# Minibinder mutations against an ESAT-6-like protein

The target is an ESAT-6-like protein from a Lachnospiraceae bacterium.

Target sequence: MNIIETNTETMKTDTGTISGYISNLRNASKAIEGIIGTLSGSWEGEAATTYETRLKNDVTKLNELIDAISELNQGTQTAGTRYEQCENNVADIISSINV

Starting binder sequence: NSLRDFLSGASPSELIRPAIEPMERFAEEARDLAAFLARSPNSELARAAARLFRTADEMLRTLDELRRSV

Predicted starting complex, target first:
Amino acid sequence: MNIIETNTETMKTDTGTISGYISNLRNASKAIEGIIGTLSGSWEGEAATTYETRLKNDVTKLNELIDAISELNQGTQTAGTRYEQCENNVADIISSINV
Amino acid sequence: NSLRDFLSGASPSELIRPAIEPMERFAEEARDLAAFLARSPNSELARAAARLFRTADEMLRTLDELRRSV
């Protein structure tokens, strides 16, 4: 009888599993940042300059948010400071998108 | 209410959850922009846009998985 086999099926709340998803988000964010750079060299429309600038700013805030949730997942900071930083990053991204 | 949840000592998963929606909105906007630019006659721009579309879509899939894990 092997209890361990049953537990491996319920790893979806495991800190290790969440760390994998956060790593995938970081990789995707870095890839998007590089693609924005490629777009800037090729994209010249009336909206292009404004949207490129907003996208670059939003990617920077996205990276900060990914770092914040990584630290929350690792438990490496005080809960009070982390709560405020995470909430502020959410508000900043939403405000940036609403134009 | 998110402030009340923070003050109650919510788990790390519950603290991560509020960050998911803004990341989803960013990825959705990037994917929509990519879909628009992929129609460009400039092949270099259209190719970069196709890469953006795929990467933004992968981010949305990862965020779905994260949402179900937190």
């Amino acid at each position: 009888m092997n209890i361990i086999e049953t537990n491996t099926e319920t790893m979806k709340t495991d800190t290790g599993t969440i760390s994998g998803y956060i790593s995938n988000l970081r990789n995707a964010s870095k890839a998007i940042e590089g693609i924005i750079g490629t777009l800037s060299g090729s994209w010249e429309g009336e909206a292009a300059t404004t949207y490129e600038t907003r996208l670059k700013n939003d990617v920077t805030k996205l990276n900060e948010l990914i770092d914040a949730i990584s630290e929350l997942n690792q438990g490496t900071q005080t809960a009070g400071t982390r709560y405020e930083q995470c909430e502020n990053n959410v508000a900043d991204i939403i405000s940036s998108i609403n134009v | 209410n998110s402030l009340r949840d923070f003050l109650s000592g919510a788990s790390p998963s519950e603290l991560i959850r509020p960050a998911i929606e803004p990341m989803e909105r960013f990825a959705e906007e990037a994917r929509d922009l990519a879909a628009f630019l992929a129609r460009s006659p400039n092949s270099e721009l259209a190719r970069a846009a196709a890469r953006l579309f795929r990467t933004a879509d992968e981010m949305l899939r990862t965020l779905d998985e994260l949402r179900r894990s937190v």

Every structure and effect described here is a computed prediction, with no input from binding measurements.

## L45H

What impact does L45H have on the binder's strength?

Predicted binding strength increases. The binder's L45 rests against target S42 and W43, whereas histidine makes a hydrogen bond to S42. A side chain with a polar ring may suit this target loop better than a purely greasy one. Binder F36 also gains contact with target A48. This mutant becomes the parent sequence, the best design so far and the basis for further mutations.

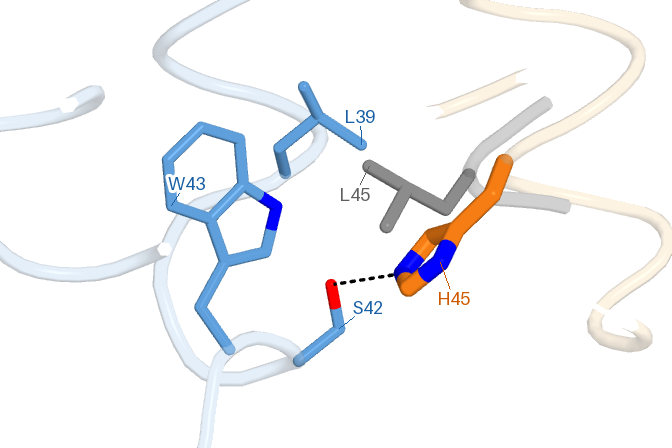
L45H beside target L39, S42 and W43, with the old side chain gray, the new one orange and target residues blue. Here and below, any dashes link polar atoms that lie close in one sampled model; the text goes by what most predictions agree on, which may be fewer bonds.

## R25Q+F26L

What's the binding verdict on R25Q+F26L?

Strongly unfavorable: binding is predicted to be much weaker. The binder's F26 nestles among target I32, D58, V59 and L62, and the smaller leucine reaches only D58 and L62. Q25 gives up the arginine's faint contact with target N98. An underfilled hydrophobic pocket is a plausible cause, though the two mutations are not separated. The parent sequence stays.

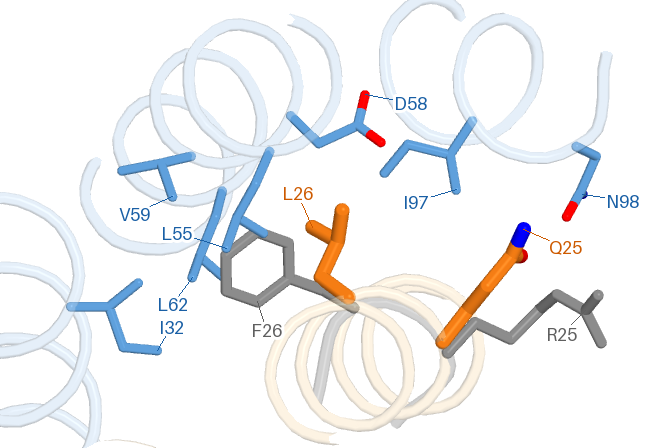
R25Q+F26L with target I32, L55, D58, V59, L62, I97 and N98.

## T62D+E65G

Would you call T62D+E65G a gain or a loss for binding?

Seemingly a gain, going by the prediction. Binder position 62 trades contact with target Y21 for N24 while keeping L25, and an aspartate could suit the polar asparagine. Removing the side chain of binder E65 leaves only a glancing touch on target Y21, which may give that ring more room. Neither mutation can be credited alone, and both enter the parent sequence.

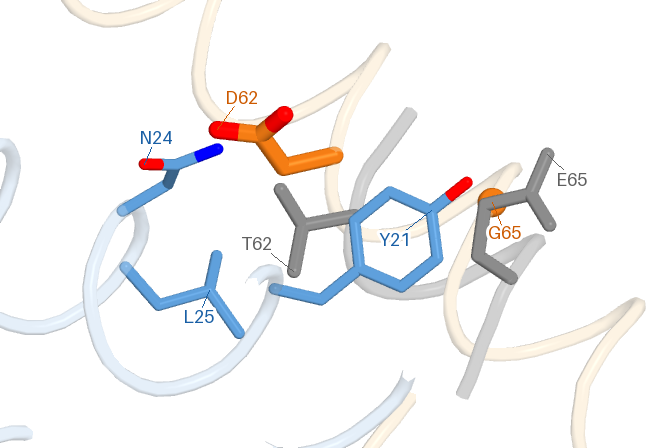
T62D+E65G near target Y21, N24 and L25.

## L3F+S8N

How does L3F+S8N affect binding strength?

Computed binding strength decreases sharply, so both mutations are dropped. Neither binder position, 3 in the first helix or 8 in a loop, holds a consistent contact with the target before or after. The contacts do not explain the loss.

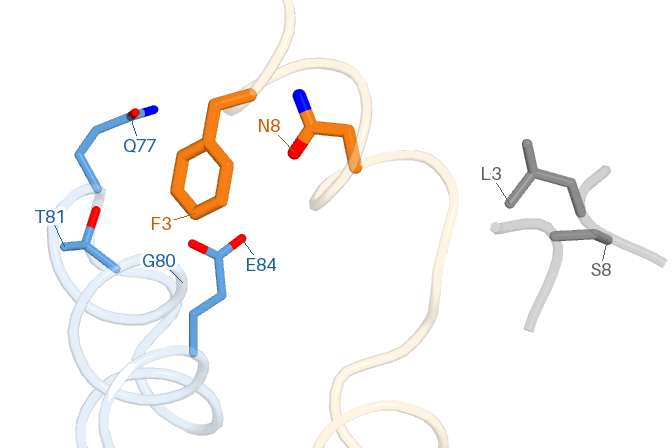
L3F+S8N with target Q77, G80, T81 and E84, the old binder laid onto the new pose.

## S8R+G65L

What's the verdict on S8R+G65L?

Very unfavorable, with far weaker predicted binding. Binder position 8 still stays clear of the target. Leucine at binder position 65 leans on target Y21, which glycine only grazes, and binder L3 and S69 pick up target I94 and I18. These added contacts leave the loss unexplained, and show that touching more of the target need not help. The parent sequence is kept.

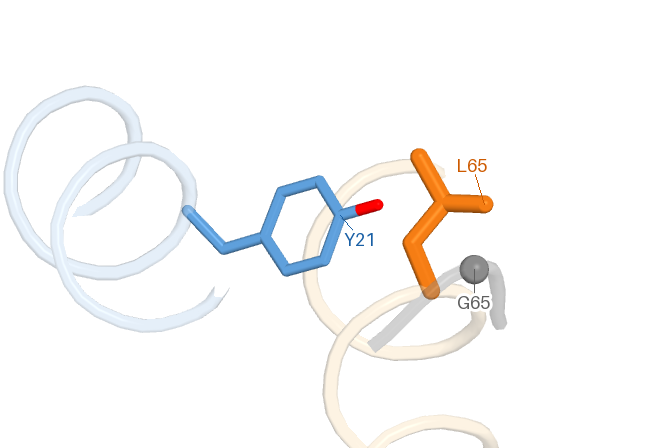
G65L next to target Y21.

## F26R

Is F26R a gain or a loss, in your view?

The prediction points to a loss. The binder's arginine forms a salt bridge with target D58, keeps L62 and reaches I93, but it gives up the phenylalanine's contacts with I32 and V59. The charge pair apparently cannot repay the loss of a broad ring against these hydrophobic side chains. F26 remains.

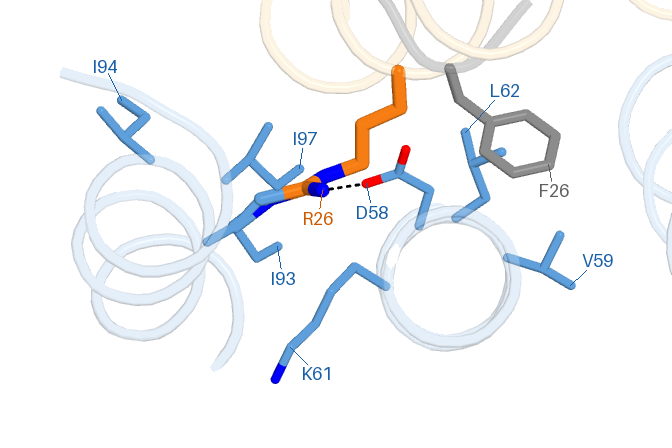
F26R among target D58, V59, K61, L62, I93, I94 and I97.

## M59F+D62T

What does M59F+D62T do to binding strength?

Predicted strength falls steeply, and the mutant cannot be placed reliably on the target. In the parent sequence, M59 fits against target A28 and L62, and D62 against target N24 and L25. Threonine at 62 is tolerated in the starting binder, so suspicion falls on a rigid ring replacing the flexible methionine, although that is not tested alone. Neither mutation is kept.

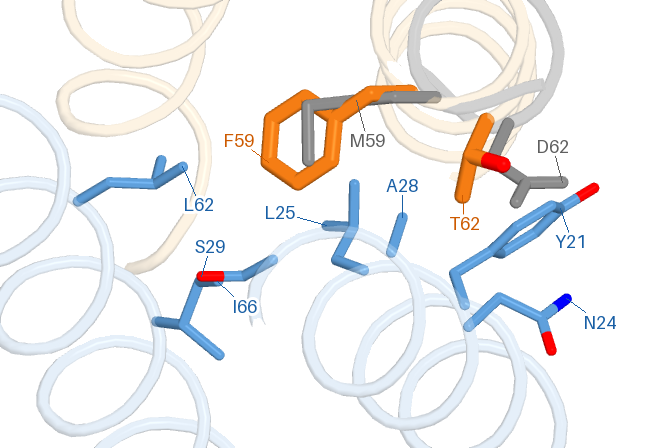
M59F+D62T with target Y21, N24, L25, A28, S29, L62 and I66.

## S8N+T55L

What's the binding verdict on S8N+T55L?

Indifferent: no real change is predicted. Binder L55 keeps the threonine's contacts with target A28 and I32 and adds A31, while binder M59 loses target L62, so the shifts may cancel. Binder N8 stays off the target. Its apparent tolerance here hints that L3F is the costly half of L3F+S8N. The parent sequence is unchanged.

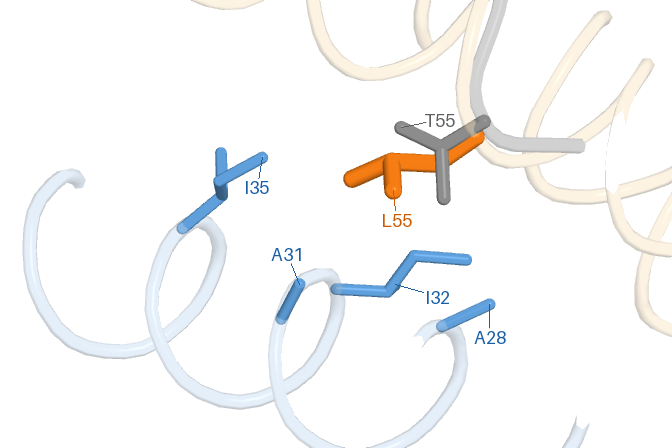
T55L facing target A28, A31, I32 and I35.

## S11W+A48V

Does S11W+A48V come out as a gain or a loss?

Seemingly a large loss in modelled binding. Binder loop position 11 has no lasting target contact as serine or tryptophan, and binder position 48 meets target L39 as either alanine or valine. The contacts offer no explanation, though both mutations add bulk and valine is a poorer helix former than alanine. Both are discarded.

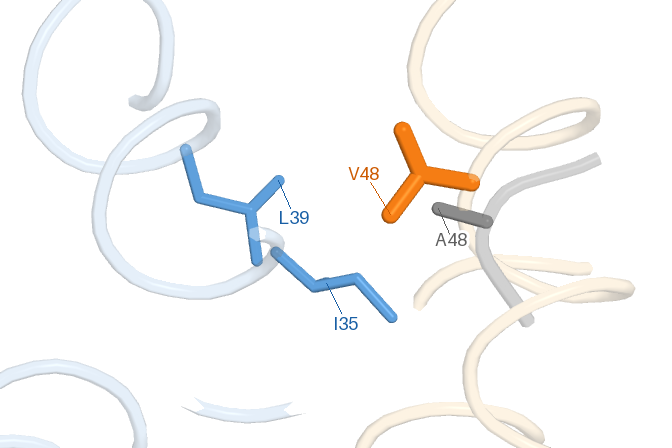
A48V near target I35 and L39.

## L15Q

What is the impact of L15Q on binding strength?

Predicted strength decreases greatly, and no dependable bound arrangement emerges. The binder's L15, early in the second helix, lies against target L72 and E87. A polar amide may be a poor substitute for that leucine-to-leucine contact in this parent sequence, which keeps L15.

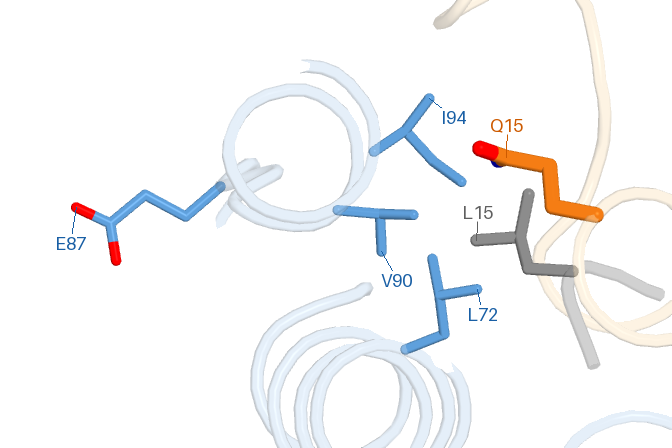
L15Q with target L72, E87, V90 and I94.

## M23I+L33V

What's the verdict on M23I+L33V?

Favorable: stronger binding is predicted. Binder I23 keeps the methionine's contacts with target L25 and L62 and swaps I69 for L65. Binder V33 meets the same target W43, Y51 and L55 as the leucine, and nearby binder F36 gains target A47. Compact hydrophobic side chains may let the second helix settle more snugly, but the credit cannot be divided. Both mutations join the parent sequence.

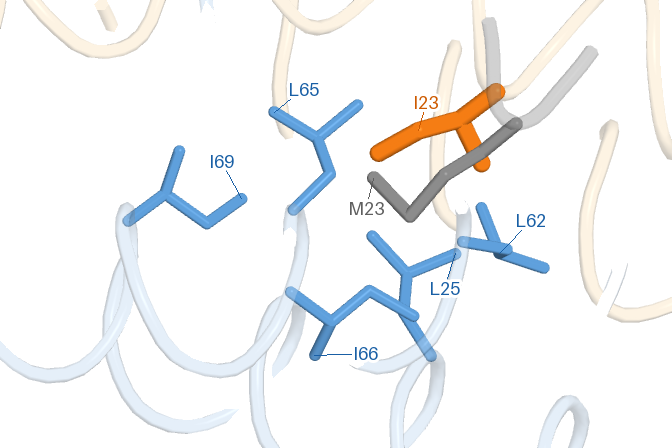
M23I among target L25, L62, L65, I66 and I69.

## P22F+F26R

Would you judge P22F+F26R a gain or a loss?

By the prediction, a heavy loss. Binder F22 adds target K61 to the proline's contact with L65. Binder R26 pairs with target D58 and keeps L62, but abandons I32, L55 and V59, while binder I23 loses target L25. The hydrophobic center of the interface seems to loosen. The parent sequence stands.

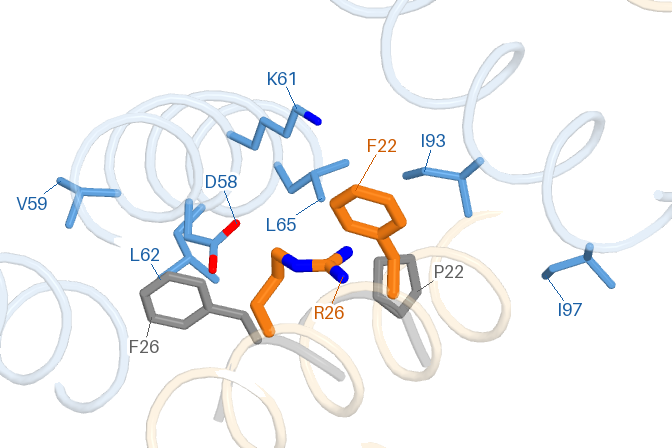
P22F+F26R with target D58, V59, K61, L62, L65, I93 and I97.

## F26R

How does F26R alone affect binding in the current parent sequence?

Computed strength decreases, though less than with P22F alongside. The binder's arginine again forms a salt bridge with target D58 and touches K61 and L62, while losing I32, L55 and V59. Two different parent sequences now suggest that filling this pocket matters more than pairing with the charge beside it. F26 is retained.

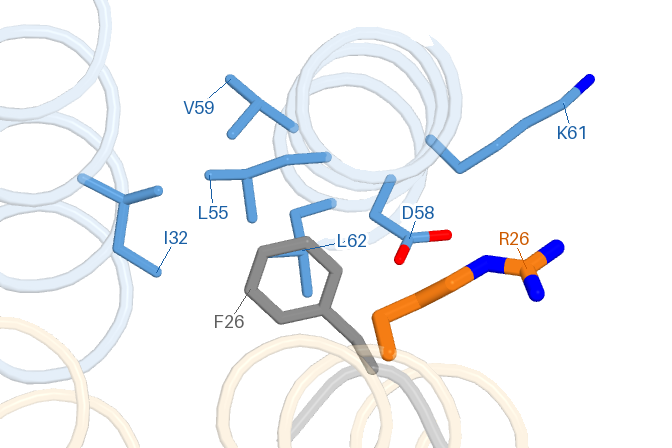
F26R beside target I32, L55, D58, V59, K61 and L62.

## L15Q+S69A

What's the binding verdict on L15Q+S69A?

Indifferent, with predicted binding about the same. Binder Q15 keeps the leucine's contact with target L72, and binder position 69 shifts from target I18 to Y21. Glutamine can therefore serve at 15 in this setting, despite its earlier result. The difference could come from M23I+L33V or from S69A, and the contacts do not say which. Neither new mutation is adopted.

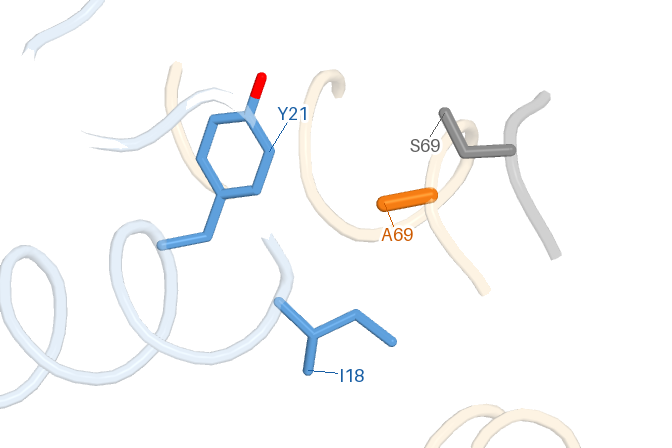
S69A near target I18 and Y21.

## P22F

Is P22F by itself a gain or a loss?

Seemingly a loss, as modelled. The binder's proline touches target L65, and phenylalanine extends to D58 and K61 as well. Those are charged partners for a hydrophobic ring, and removing proline may also reshape the second helix. Elsewhere, binder I16 loses target N73 and binder D62 loses target L25. Each half of P22F+F26R thus carries a predicted cost, and P22 stays.

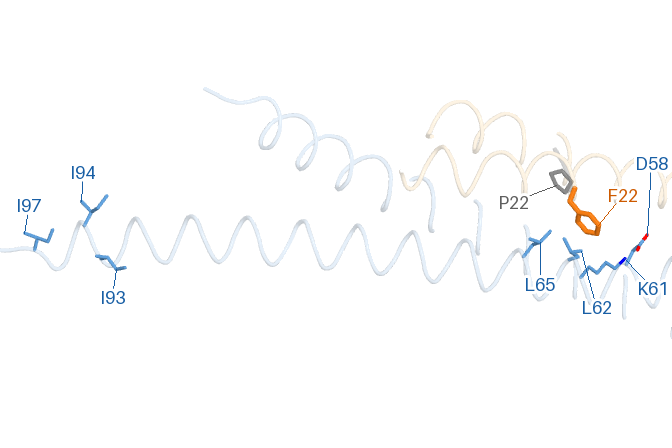
P22F with target D58, K61, L62, L65, I93, I94 and I97.

## S69A

What impact does S69A have on its own?

Predicted binding strength is essentially unaffected. Near the binder's C-terminus, serine touches target I18 and alanine touches Y21 instead, apparently an even trade between small side chains. L15Q therefore adds little either way to the S69A mutant. The parent sequence keeps S69.

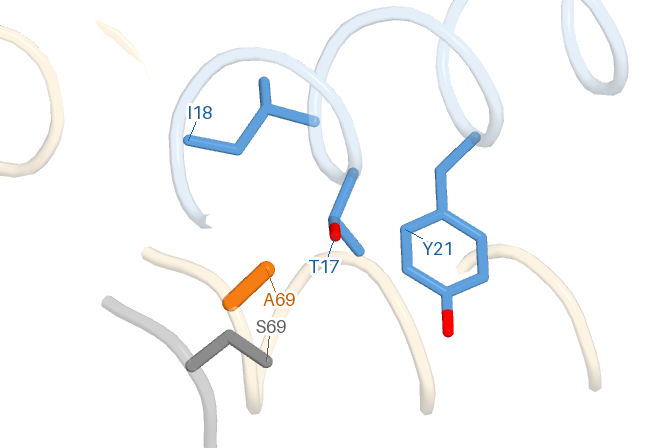
S69A alongside target T17, I18 and Y21.

## E21W+I23K

What's the verdict on E21W+I23K?

Strongly unfavorable: predicted binding is much weaker, and the mutant finds no convincing position on the target. Binder E21 has no regular target contact, but binder I23 sits among target L25, L62 and L65. Burying a lysine's charge among three leucines is the likelier problem, though tryptophan may contribute. Both mutations are set aside.

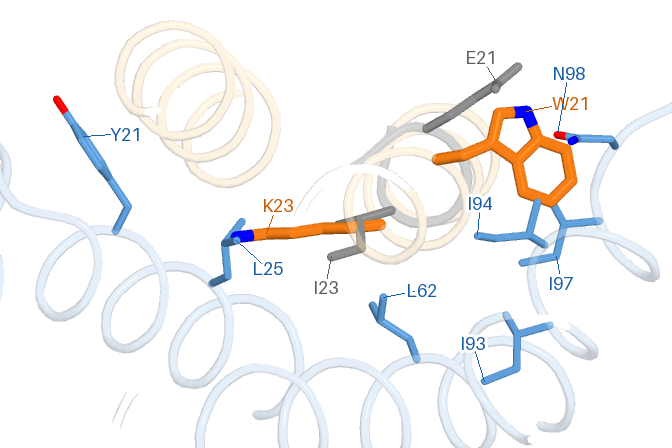
E21W+I23K laid onto the earlier design's pose, with target Y21, L25, L62, I93, I94, I97 and N98.

## S13A+E29R

Would you call S13A+E29R a gain or a loss?

Seemingly a gain in predicted binding. The binder's E29 touches target L55 and forms a salt bridge with R54, but also sits close to the like-charged D58. Arginine gives up the first two interactions and turns that repulsion into a salt bridge with D58, with binder F26 still in place. Binder L52 and M59 regain target I35 and L62, while A13 loses the serine's faint touch on target I18. The charge reversal is a plausible cause, though it is not isolated. Both mutations are carried forward.

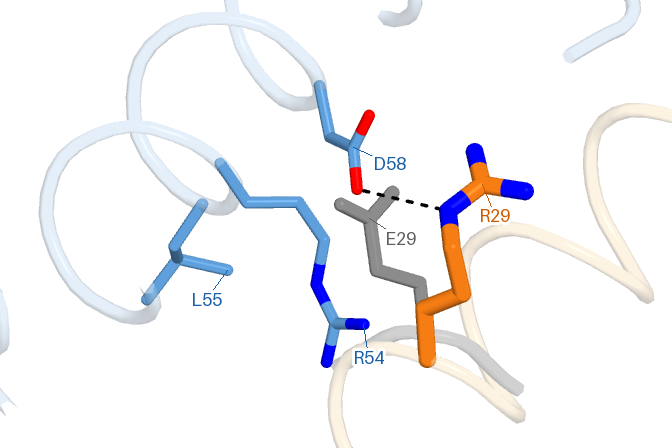
E29R facing target R54, L55 and D58.

## What the predictions favor

The best design carries S13A+M23I+E29R+L33V+L45H+T62D+E65G. It is predicted to bind far better than the starting binder, with a confidently modelled interface.

Final binder sequence: NSLRDFLSGASPAELIRPAIEPIERFAERARDVAAFLARSPNSEHARAAARLFRTADEMLRDLDGLRRSV

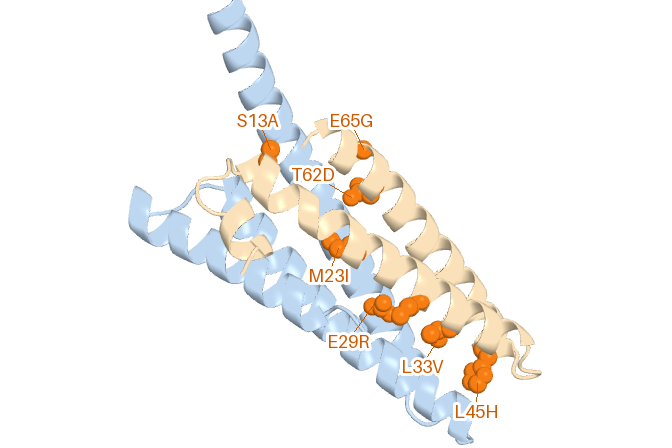
The whole final complex, with the target pale blue, the binder pale orange and side chains that differ from the start as orange spheres.

The predictions favor a hydrophobic face built from the binder's second and third helices. At its center, an aromatic F26 covers target I32, V59 and L62, a branched I23 meets target L25, L62 and L65, and a flexible M59 meets target L25, A28 and L62. Toward one end, binder V33, F36 and L37 cover the region around target W43 and Y51. Toward the other, binder L15 and I16 meet target L72 and I69, and binder L66 meets target I18 and Y21.

Polar side chains are favored at the margins, where they have specific partners. Binder H45 and D62 make hydrogen bonds to target S42 and N24, and binder R29 pairs with target D58.

The predictions disfavor arginine at binder position 26, even with a salt bridge, and phenylalanine in place of P22. With less certainty, because the mutations come in pairs, they also disfavor leucine at 26, a charge at 23 and extra bulk at 48, 59 or 65. Leucine is the safer choice at 15, where tolerance of glutamine depends on the rest of the binder.